The starting design was a 232-residue antibody Fv modelled against small nuclear ribonucleoprotein Sm D2, a component of the Sm ring in eukaryotic spliceosomes. It sat across the target's β-strands, on a surface that mixed exposed hydrophobic side chains with positive charges.

Target sequence: MSRPMEEEGSKNEEEEFNTGPLSVLMMSVKNNTQVLINCRNNKKLLGRVRAFDRHCNMVLENVREMWTEVPKTGKGKKKAMPVNKDRFISKMFLRGDSVIIVLRNPK

Starting design: VH: EVQLVQSGAEVKKPGESLKISCKGSGYTLLRSFIGWVRQMPGKGLEWMGLIFMLLNDIEYSPSFQGQVTISADKSITTAYLQWSSLKASDTAMYYCARTQSDSYGYYASWGQGTLVTVSS VL: DIVMTQTPLSSPVTLGQPASISCRSSQSVSYGGLNTFLSWLQQRPGQPPRLLIYELSNRYSGVPDRFSGSGAGTDFTLKISRVEAEDVGVYYCMQTFQSPYTFGGGTKVEIK

The predicted pose of the binder on its target:
């Protein structure tokens, strides 16, 4: 199974994707493996990269979106315990400017 | 809200090629998943595949893999569905439909449809 | 592939009476019970499909409140509380949980 890369660059751009800082995204596409993405909205995304560009815009699939909420307590000074939340997103677009860091999924 | 406008009806003979279009507006469409849906005469709906135009990410239903080509022209915000050699069994209504990039994958916007008639 | 099975194939209804349409998926279309990727579409004669219900039970903008969706497990139901003449058409369930996305076979609602 293969998927064509976004065609936008020269042969040098493909070489940069294989060895440069975006190589983790390229490896996810090539090997059908998950990445963990920390986003600026305090959400983490665990999913497989289908396509990306040099701006880290990407289409992800089979995504587990994870975050923590602190319930609003209203009055009083005591804070409620944080609650872990998640949801599944079968396919999504992630803007590159929302990405803080991309990590390979630990084995 | 994005409106989707499809190309007009086509009458073709078997063996001819055809490319039909689905046009929307602006960067909103580029950041959307555009699906193609077939409806054969008197039959139900069949999902054919989708494209994410900004990244040219294309996915086909296995039933349609190799039977059609999905493509796009980002500069005019237009998605295409194409046959290299039409068959009589390709006679159907073809719809494009859009999900937003941050939605749970429901098709809220639909084109008006393109009727394709293939007869000898 | 997730198979979506609709019943009945045809539902003739007297004006003002309720209609109920069933859809069953061959496997879960829900993540951990949190969100369910099931939609209901209406296709009036000669028109493109129109979204009625998304994520199991949410009415899309502009859809009358006589339409409601519900479900548990792999069994889903669209109800029309009082059928009006404009409700004539074919109704489809659709899952967008897993590619390929799939539709039910459709249920024709008609006035008898």
């Amino acid at each position: 199974m293969s998927r064509p890369m976004e065609e936008e660059g020269s042969k040098n751009e493909e070489e940069e994707f294989n060895t440069g800082p975006l190589s983790v995204l390229m490896m996810s596409v090539k090997n059908n493996t998950q990445v963990l993405i920390n986003c600026r909205n305090n959400k983490k995304l665990l999913g497989r990269v289908r396509a990306f560009d040099r701006h880290c815009n990407m289409v992800l699939e089979n995504v587990r979106e994870m975050w923590t909420e602190v319930p609003k307590t209203g009055k009083g000074k005591k804070k409620a315990m944080p609650v872990n939340k998640d949801r599944f997103i079968s396919k999504m677009f992630l803007r590159g400017d929302s990405v803080i860091i991309v990590l390979r999924n630990p084995k | 809200e994005v409106q989707l406008v499809q190309s007009g009806a086509e009458v073709k003979k078997p063996g001819e090629s055809l490319k039909i279009s689905c046009k929307g507006s602006g960067y909103t469409l580029l950041r959307s998943f555009i699906g193609w849906v077939r409806q054969m005469p008197g039959k139900g709906l069949e999902w054919m595949g989708l494209i994410f135009m900004l990244l040219n990410d294309i996915e086909y239903s296995p039933s349609f893999q190799g039977q059609v080509t999905i493509s796009a022209d980002k500069s005019i915000t237009t998605a295409y569905l194409q046959w290299s050699s039409l068959k009589a069994s390709d006679t159907a209504m073809y719809y494009c439909a859009r999900t937003q990039s941050d939605s749970y994958g429901y098709y809220a916007s639909w084109g008006q449809g393109t009727l394709v008639t293939v007869s000898s | 592939d997730i198979v979506m099975t609709q019943t009945p194939l045809s539902s003739p209804v007297t004006l003002g009476q309720p209609a109920s349409i069933s859809c069953r998926s061959s496997q879960s279309v829900s993540y951990g019970g949190l969100n369910t990727f099931l939609s209901w579409l209406q296709q009036r004669p000669g028109q493109p499909p129109r979204l009625l219900i998304y994520e199991l039970s949410n009415r899309y903008s502009g859809v009358p409140d006589r339409f409601s969706g519900s479900g548990a497990g792999t069994d889903f139901t669209l109800k029309i509380s009082r059928v009006e003449a404009e409700d004539v058409g074919v109704y489809y369930c659709m899952q967008t949980f897993q590619s390929p996305y799939t539709f039910g076979g459709g249920t024709k609602v008609e006035i008898k």

Antibody residues are marked HC (heavy chain) or LC (light chain), and unmarked residues belong to the target. Numbering is sequential along each chain and follows no antibody scheme. Every structure and effect on binding came from a model's predictions, and none was measured.

The heavy chain covered a hydrophobic patch. HC F33 lay against V59, K91 and M92, HC F52 against V59 and F93, and HC L54 against F93, while HC L55 reached A51, F52, D53, N57, M58 and V59. Around this patch, HC D57 formed a salt bridge with R50, HC E59 formed another with K91, and HC R31 touched F93 near R95. The light chain gathered around F88, which contacted LC Y31, LC F37 and LC F97 and made a backbone hydrogen bond with LC N35. Each variant was made from, and compared with, the best design so far, called the incumbent.

## Variant 1

HC D57I + LC Y31F caused a large predicted loss, and the complex could no longer be modelled with confidence. Isoleucine could not keep the salt bridge to R50, and phenylalanine lacked the hydroxyl for tyrosine's hydrogen bond to R64. Either deletion may have mattered.

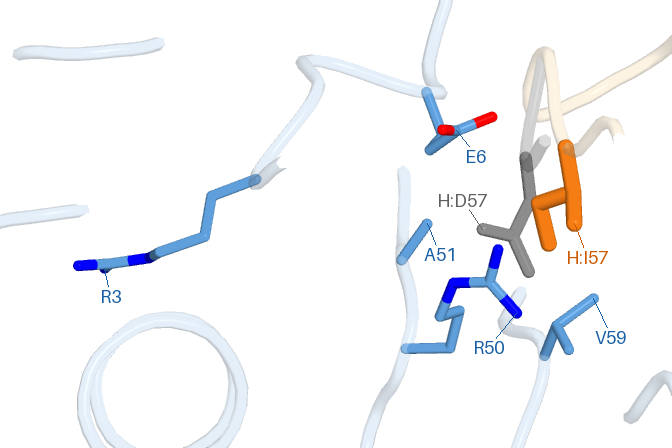
HC D57I beside R50, A51 and V59, with the old side chain in gray, the new one in orange and target residues in blue. Only one of the repeated predictions is pictured each time, with dashes for its possible hydrogen bonds; the description keeps to bonds found in a majority of the models.

## Variant 2

With HC E59Q + HC S101I, predicted affinity decreased, and the binding position became uncertain. Glutamine removed a negative charge near E61 but also gave up the salt bridge to K91. HC S101 had only grazed M92 and F93, so the lost bridge was a plausible cause, although the bulkier isoleucine could have contributed.

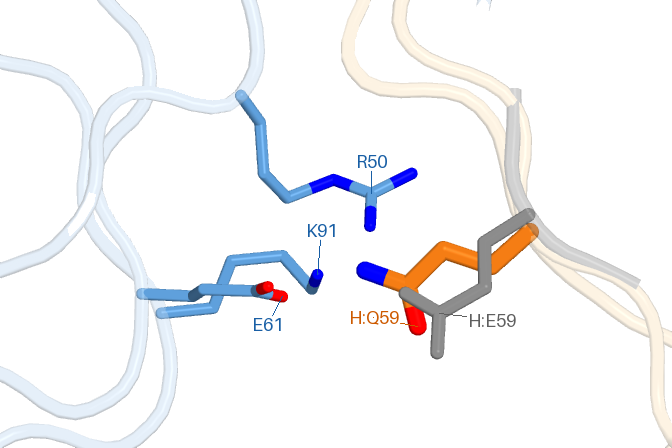
HC E59Q with R50, E61 and K91.

## Variant 3

HC Y104E left predicted affinity about the same. The tyrosine had packed against R87 and hydrogen-bonded to it, whereas the glutamate lay against K91 in a backbone-to-backbone hydrogen bond. HC D102 gained a similar bond with F93, and LC E55 gained a salt bridge with R87. One set of contacts apparently replaced another of similar worth, and the mutation was not kept.

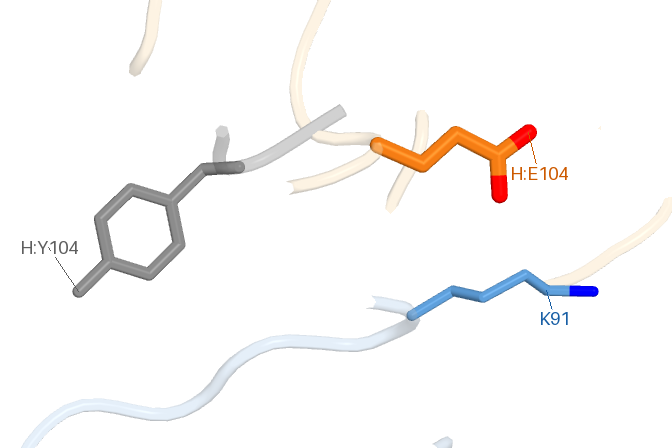
HC Y104E next to K91.

## Variant 4

HC L50I + HC E59A was predicted to bind far more weakly, and no reliable placement emerged. HC L50 had scarcely reached K91, while HC E59 had paired with its charge and packed against R50. Suspicion again fell on losing the glutamate, though the β-branched isoleucine could not be cleared.

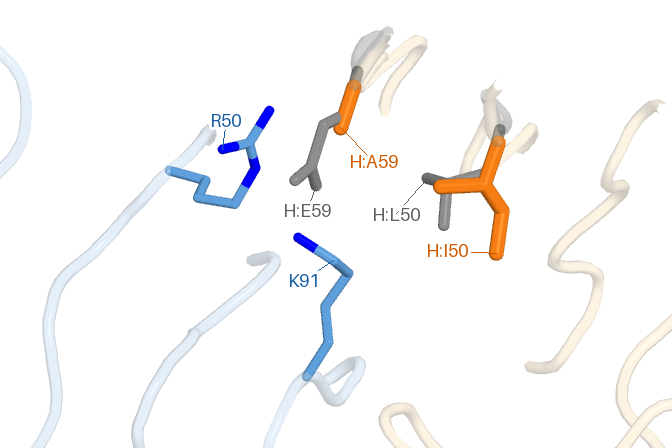
HC L50I + HC E59A near R50 and K91.

## Variant 5

Predicted affinity fell sharply for HC L55A + LC N35K, which the model could not place with any certainty. Alanine was probably too short to fill the space where leucine had touched six target residues. Lysine, meanwhile, replaced a hydrogen-bond partner of the F88 backbone and may have brought positive charge too near R87.

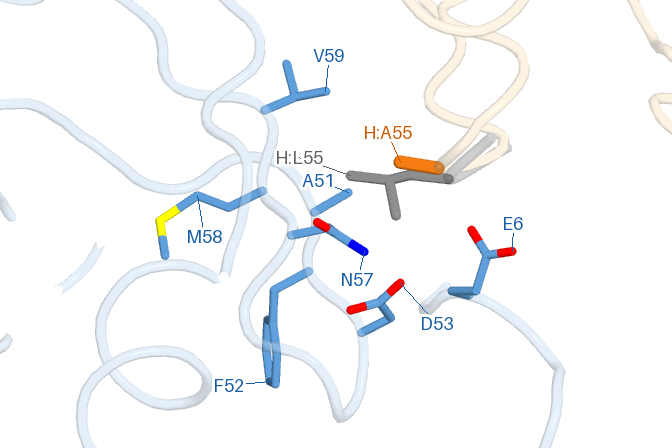
HC L55A among A51, F52, D53, N57, M58 and V59.

## Variant 6

HC E59W + HC Y104D was expected to hurt binding greatly, and it yielded no trustworthy complex. Tryptophan put a large neutral ring in place of the partner of K91, and aspartate removed the ring that had rested on R87. All three replacements of HC E59 had thus accompanied predicted losses, but each came with a second mutation.

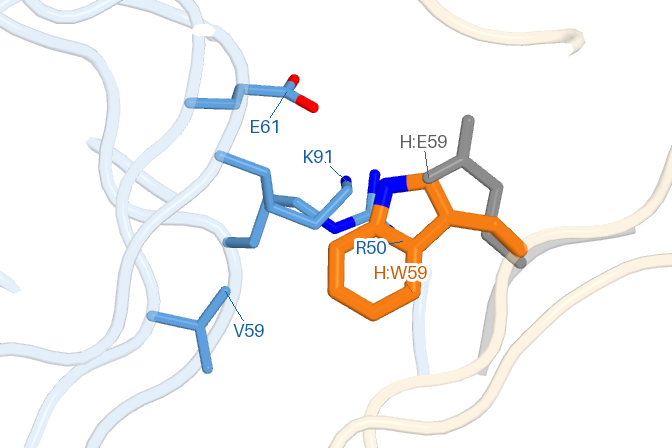
HC E59W with R50, V59, E61 and K91.

## Variant 7

With HC R31E + HC D57Y + HC I58K, predicted affinity rose, and this variant replaced the starting design as the incumbent. HC E31 kept the contact with F93 and turned a like-charge encounter with R95 into a salt bridge. HC Y57 gave up the bridge to R50 but still lay against R50, A51 and V59. HC K58 made no steady contact, losing a backbone hydrogen bond to R50, and HC L55 lost touch with V59.

The charge reversal offered the simplest explanation, and the broad tyrosine ring may have suited its partly hydrophobic surroundings. None of the three mutations was tested alone.

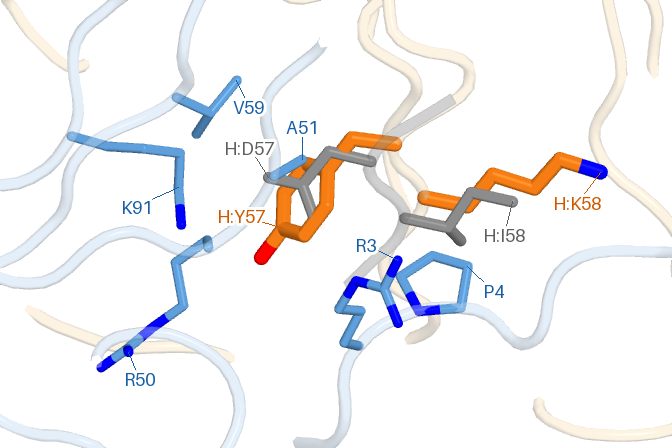
HC D57Y + HC I58K near R50, A51, V59 and K91.

## Variant 8

LC F37Q + LC T96D brought a predicted gain and was carried forward. Glutamine still packed against F88, so that contact did not require an aromatic ring. LC T96 had only brushed S90 in the incumbent, and LC D96 restored a backbone hydrogen bond to it seen in the starting design. Elsewhere, LC L34 gained contacts with D86 and R87, and LC E55 formed a salt bridge with R87. The pair may have let the light chain settle more closely along this strand.

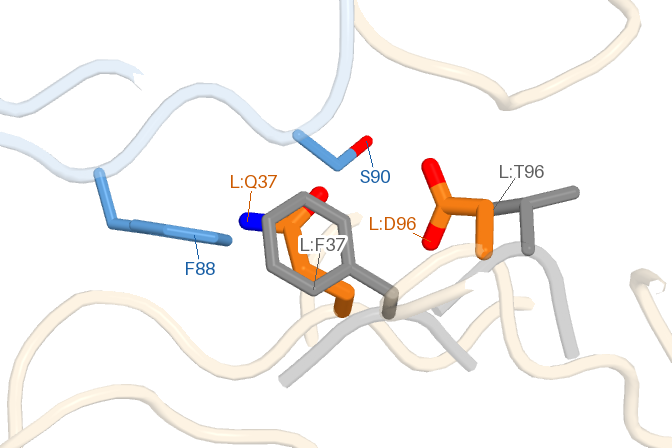
LC F37Q + LC T96D beside F88 and S90.

## Variant 9

HC T28R made no appreciable difference to predicted affinity and was set aside. Neither side chain held a steady contact with the target, so the added charge presumably had little to act on.

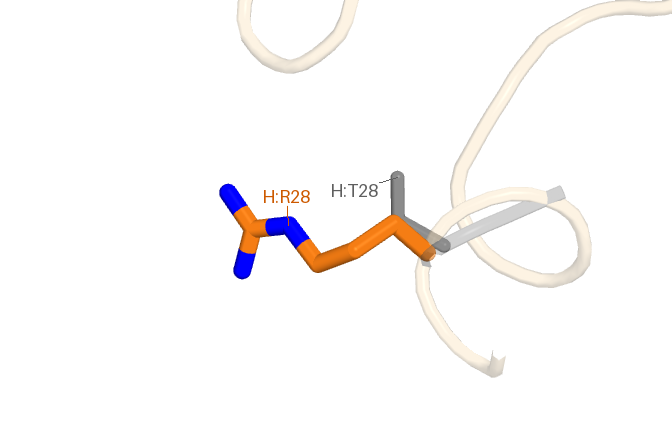
HC T28R, with no target residue close enough to be drawn.

## Variant 10

LC L34I was predicted to bind about as tightly as the incumbent. Leucine had touched D86, R87 and F88, whereas its isomer reached only D86. A contact gained between LC Y31 and R64 may have compensated. The leucine stayed.

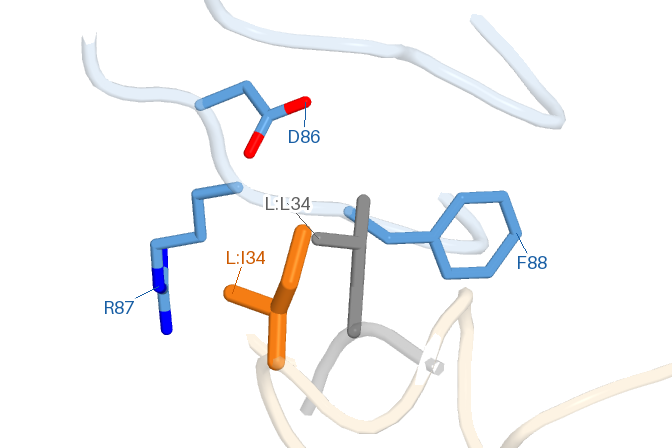
LC L34I alongside D86, R87 and F88.

## Variant 11

Predicted affinity held level with HC N56S, which was not adopted. Although both its neighbours packed against the target, neither asparagine nor serine made a lasting contact from this position.

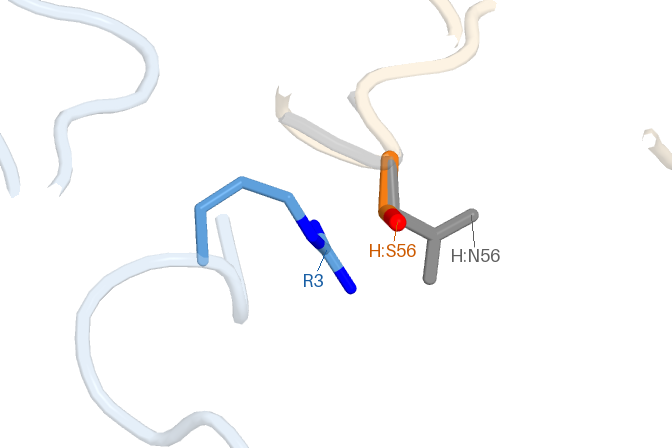
HC N56S with R3.

## Variant 12

For HC F52Y + LC E55Q, predicted affinity decreased steeply, and no dependable binding position was found. Tyrosine added a hydroxyl to a ring that had lain against V59 and F93, where burying a polar group could be costly. Glutamine removed the charge that had paired with R87. Either change, or both, could have been responsible.

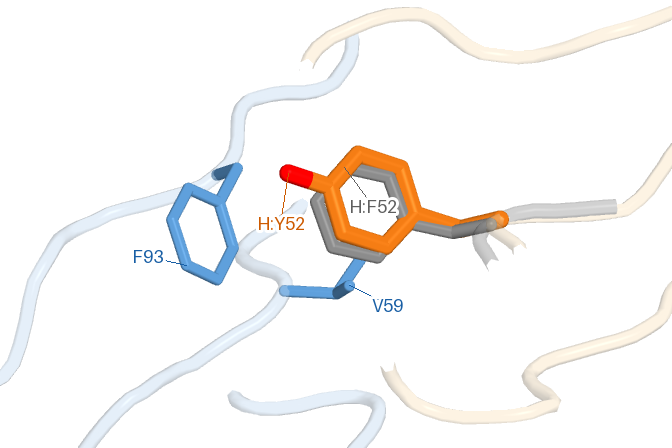
HC F52Y beside V59 and F93.

## Variant 13

HC S103P + LC N35S was expected neither to help nor to hurt, and the incumbent stood. Serine preserved asparagine's hydrogen bond to the F88 backbone, suggesting that another small polar residue could serve there. The proline traded a glancing contact with K91 for one with R87.

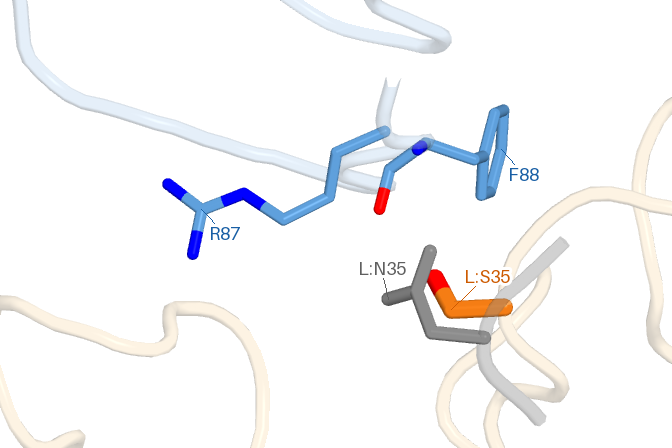
LC N35S next to R87 and F88.

## Variant 14

HC D102S + HC S103P also left predicted affinity essentially unchanged and was not retained. HC S102 packed against I89, where the aspartate had made no steady contact, and the proline again skimmed R87. However, HC Y104 lost the contact it had by then made with I89, so that target residue seemed merely to have changed partners.

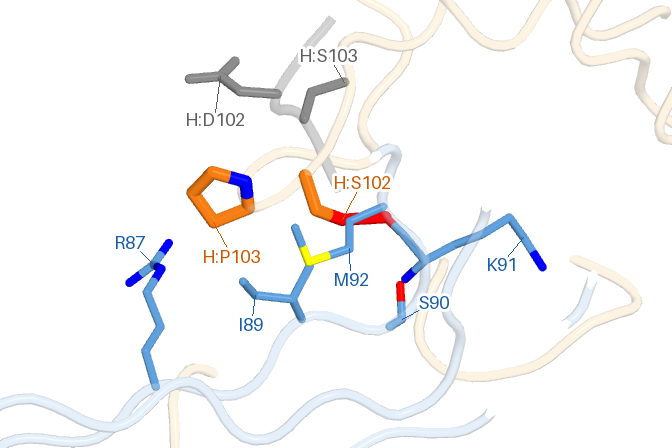
HC D102S + HC S103P near R87, I89, S90, K91 and M92.

## Variant 15

HC F52L was predicted to bind more tightly and became the incumbent. Here the gain belonged to a single mutation, yet the contacts did not explain it, because leucine touched V59 and F93 just as phenylalanine had. A smaller, more flexible hydrophobic side chain may have fitted better, an inference consistent with the predicted loss when tyrosine was tried there as part of a pair.

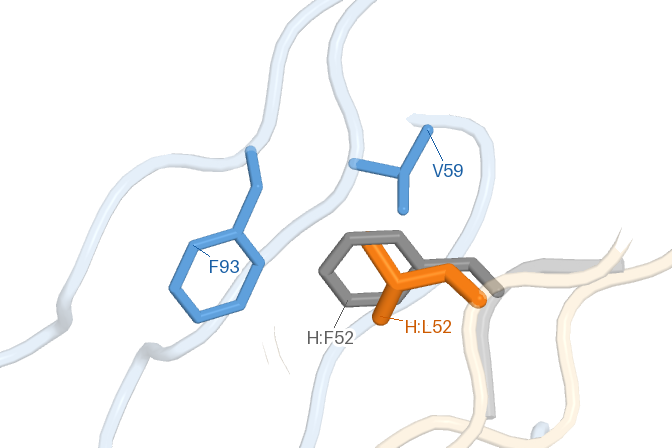
HC F52L with V59 and F93.

## Variant 16

HC Y57A + LC D96P + LC F97L produced a predicted loss. Alanine lost the contact with R50 and hardly reached A51 and V59, and HC Y104 came away from I89. The light-chain contacts survived: LC P96 kept the backbone hydrogen bond to S90, while LC L97 still touched F88 and added its own backbone bond to S90. This pattern pointed to the missing tyrosine ring without isolating it.

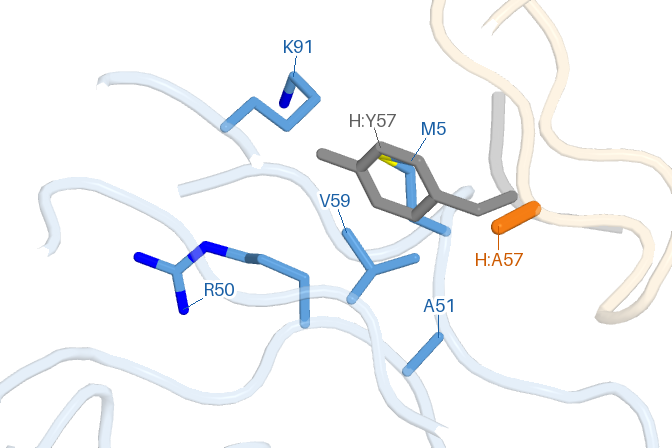
HC Y57A near R50, A51 and V59.

## Variant 17

With HC F33Y + LC Y31K, predicted affinity fell by a wide margin. The contacts gave no clear reason. HC Y33 still lay against V59, K91 and M92 and even added a hydrogen bond to the M92 backbone, while LC K31 still touched F88. The cost may have come from burying the hydroxyl or from placing lysine near a basic surface.

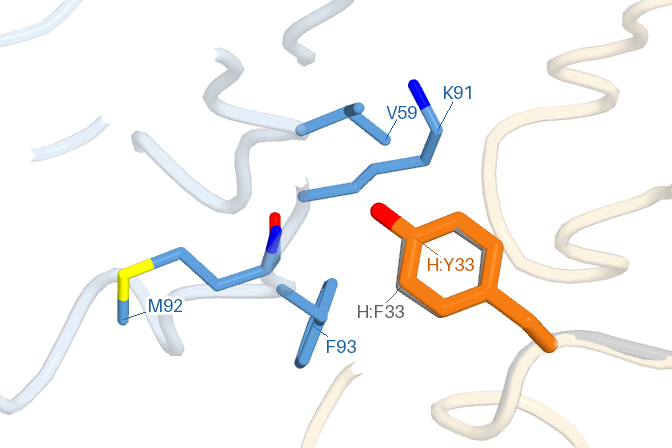
HC F33Y among V59, K91, M92 and F93.

## The final design

The best design overall was variant 15, which was predicted to bind far more tightly than the starting design. It carried HC R31E + HC F52L + HC D57Y + HC I58K + LC F37Q + LC T96D.

Final design: VH: EVQLVQSGAEVKKPGESLKISCKGSGYTLLESFIGWVRQMPGKGLEWMGLILMLLNYKEYSPSFQGQVTISADKSITTAYLQWSSLKASDTAMYYCARTQSDSYGYYASWGQGTLVTVSS VL: DIVMTQTPLSSPVTLGQPASISCRSSQSVSYGGLNTQLSWLQQRPGQPPRLLIYELSNRYSGVPDRFSGSGAGTDFTLKISRVEAEDVGVYYCMQDFQSPYTFGGGTKVEIK

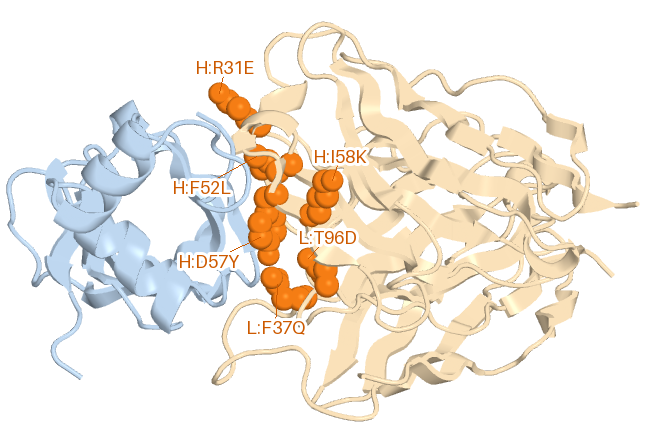
The whole final complex, with the target in pale blue, the binder in pale orange and the side chains that differ from the start as orange spheres.

The predictions favored a binder that covered the patch around A51, V59, M92 and F93 with hydrophobic side chains: HC F33, HC L52, HC L54, HC L55 and the ring of HC Y57. The preference for leucine over phenylalanine at HC position 52 was the only gain traced to one mutation. A second cluster, LC Y31, LC L34 and LC F97, enclosed F88, supported by a small polar residue at LC position 35 and a backbone hydrogen bond from LC D96 to S90.

Around these clusters, the predictions favored acidic partners for the target's basic residues, with HC E31 facing R95, HC E59 facing K91 and LC E55 facing R87. At R50, packing without a salt bridge appeared sufficient.

The changes to avoid, all inferred from combined mutations, were neutralizing HC E59 or LC E55, cutting HC L55 or HC Y57 back to alanine, adding hydroxyls at HC positions 33 or 52, and placing lysine beside F88.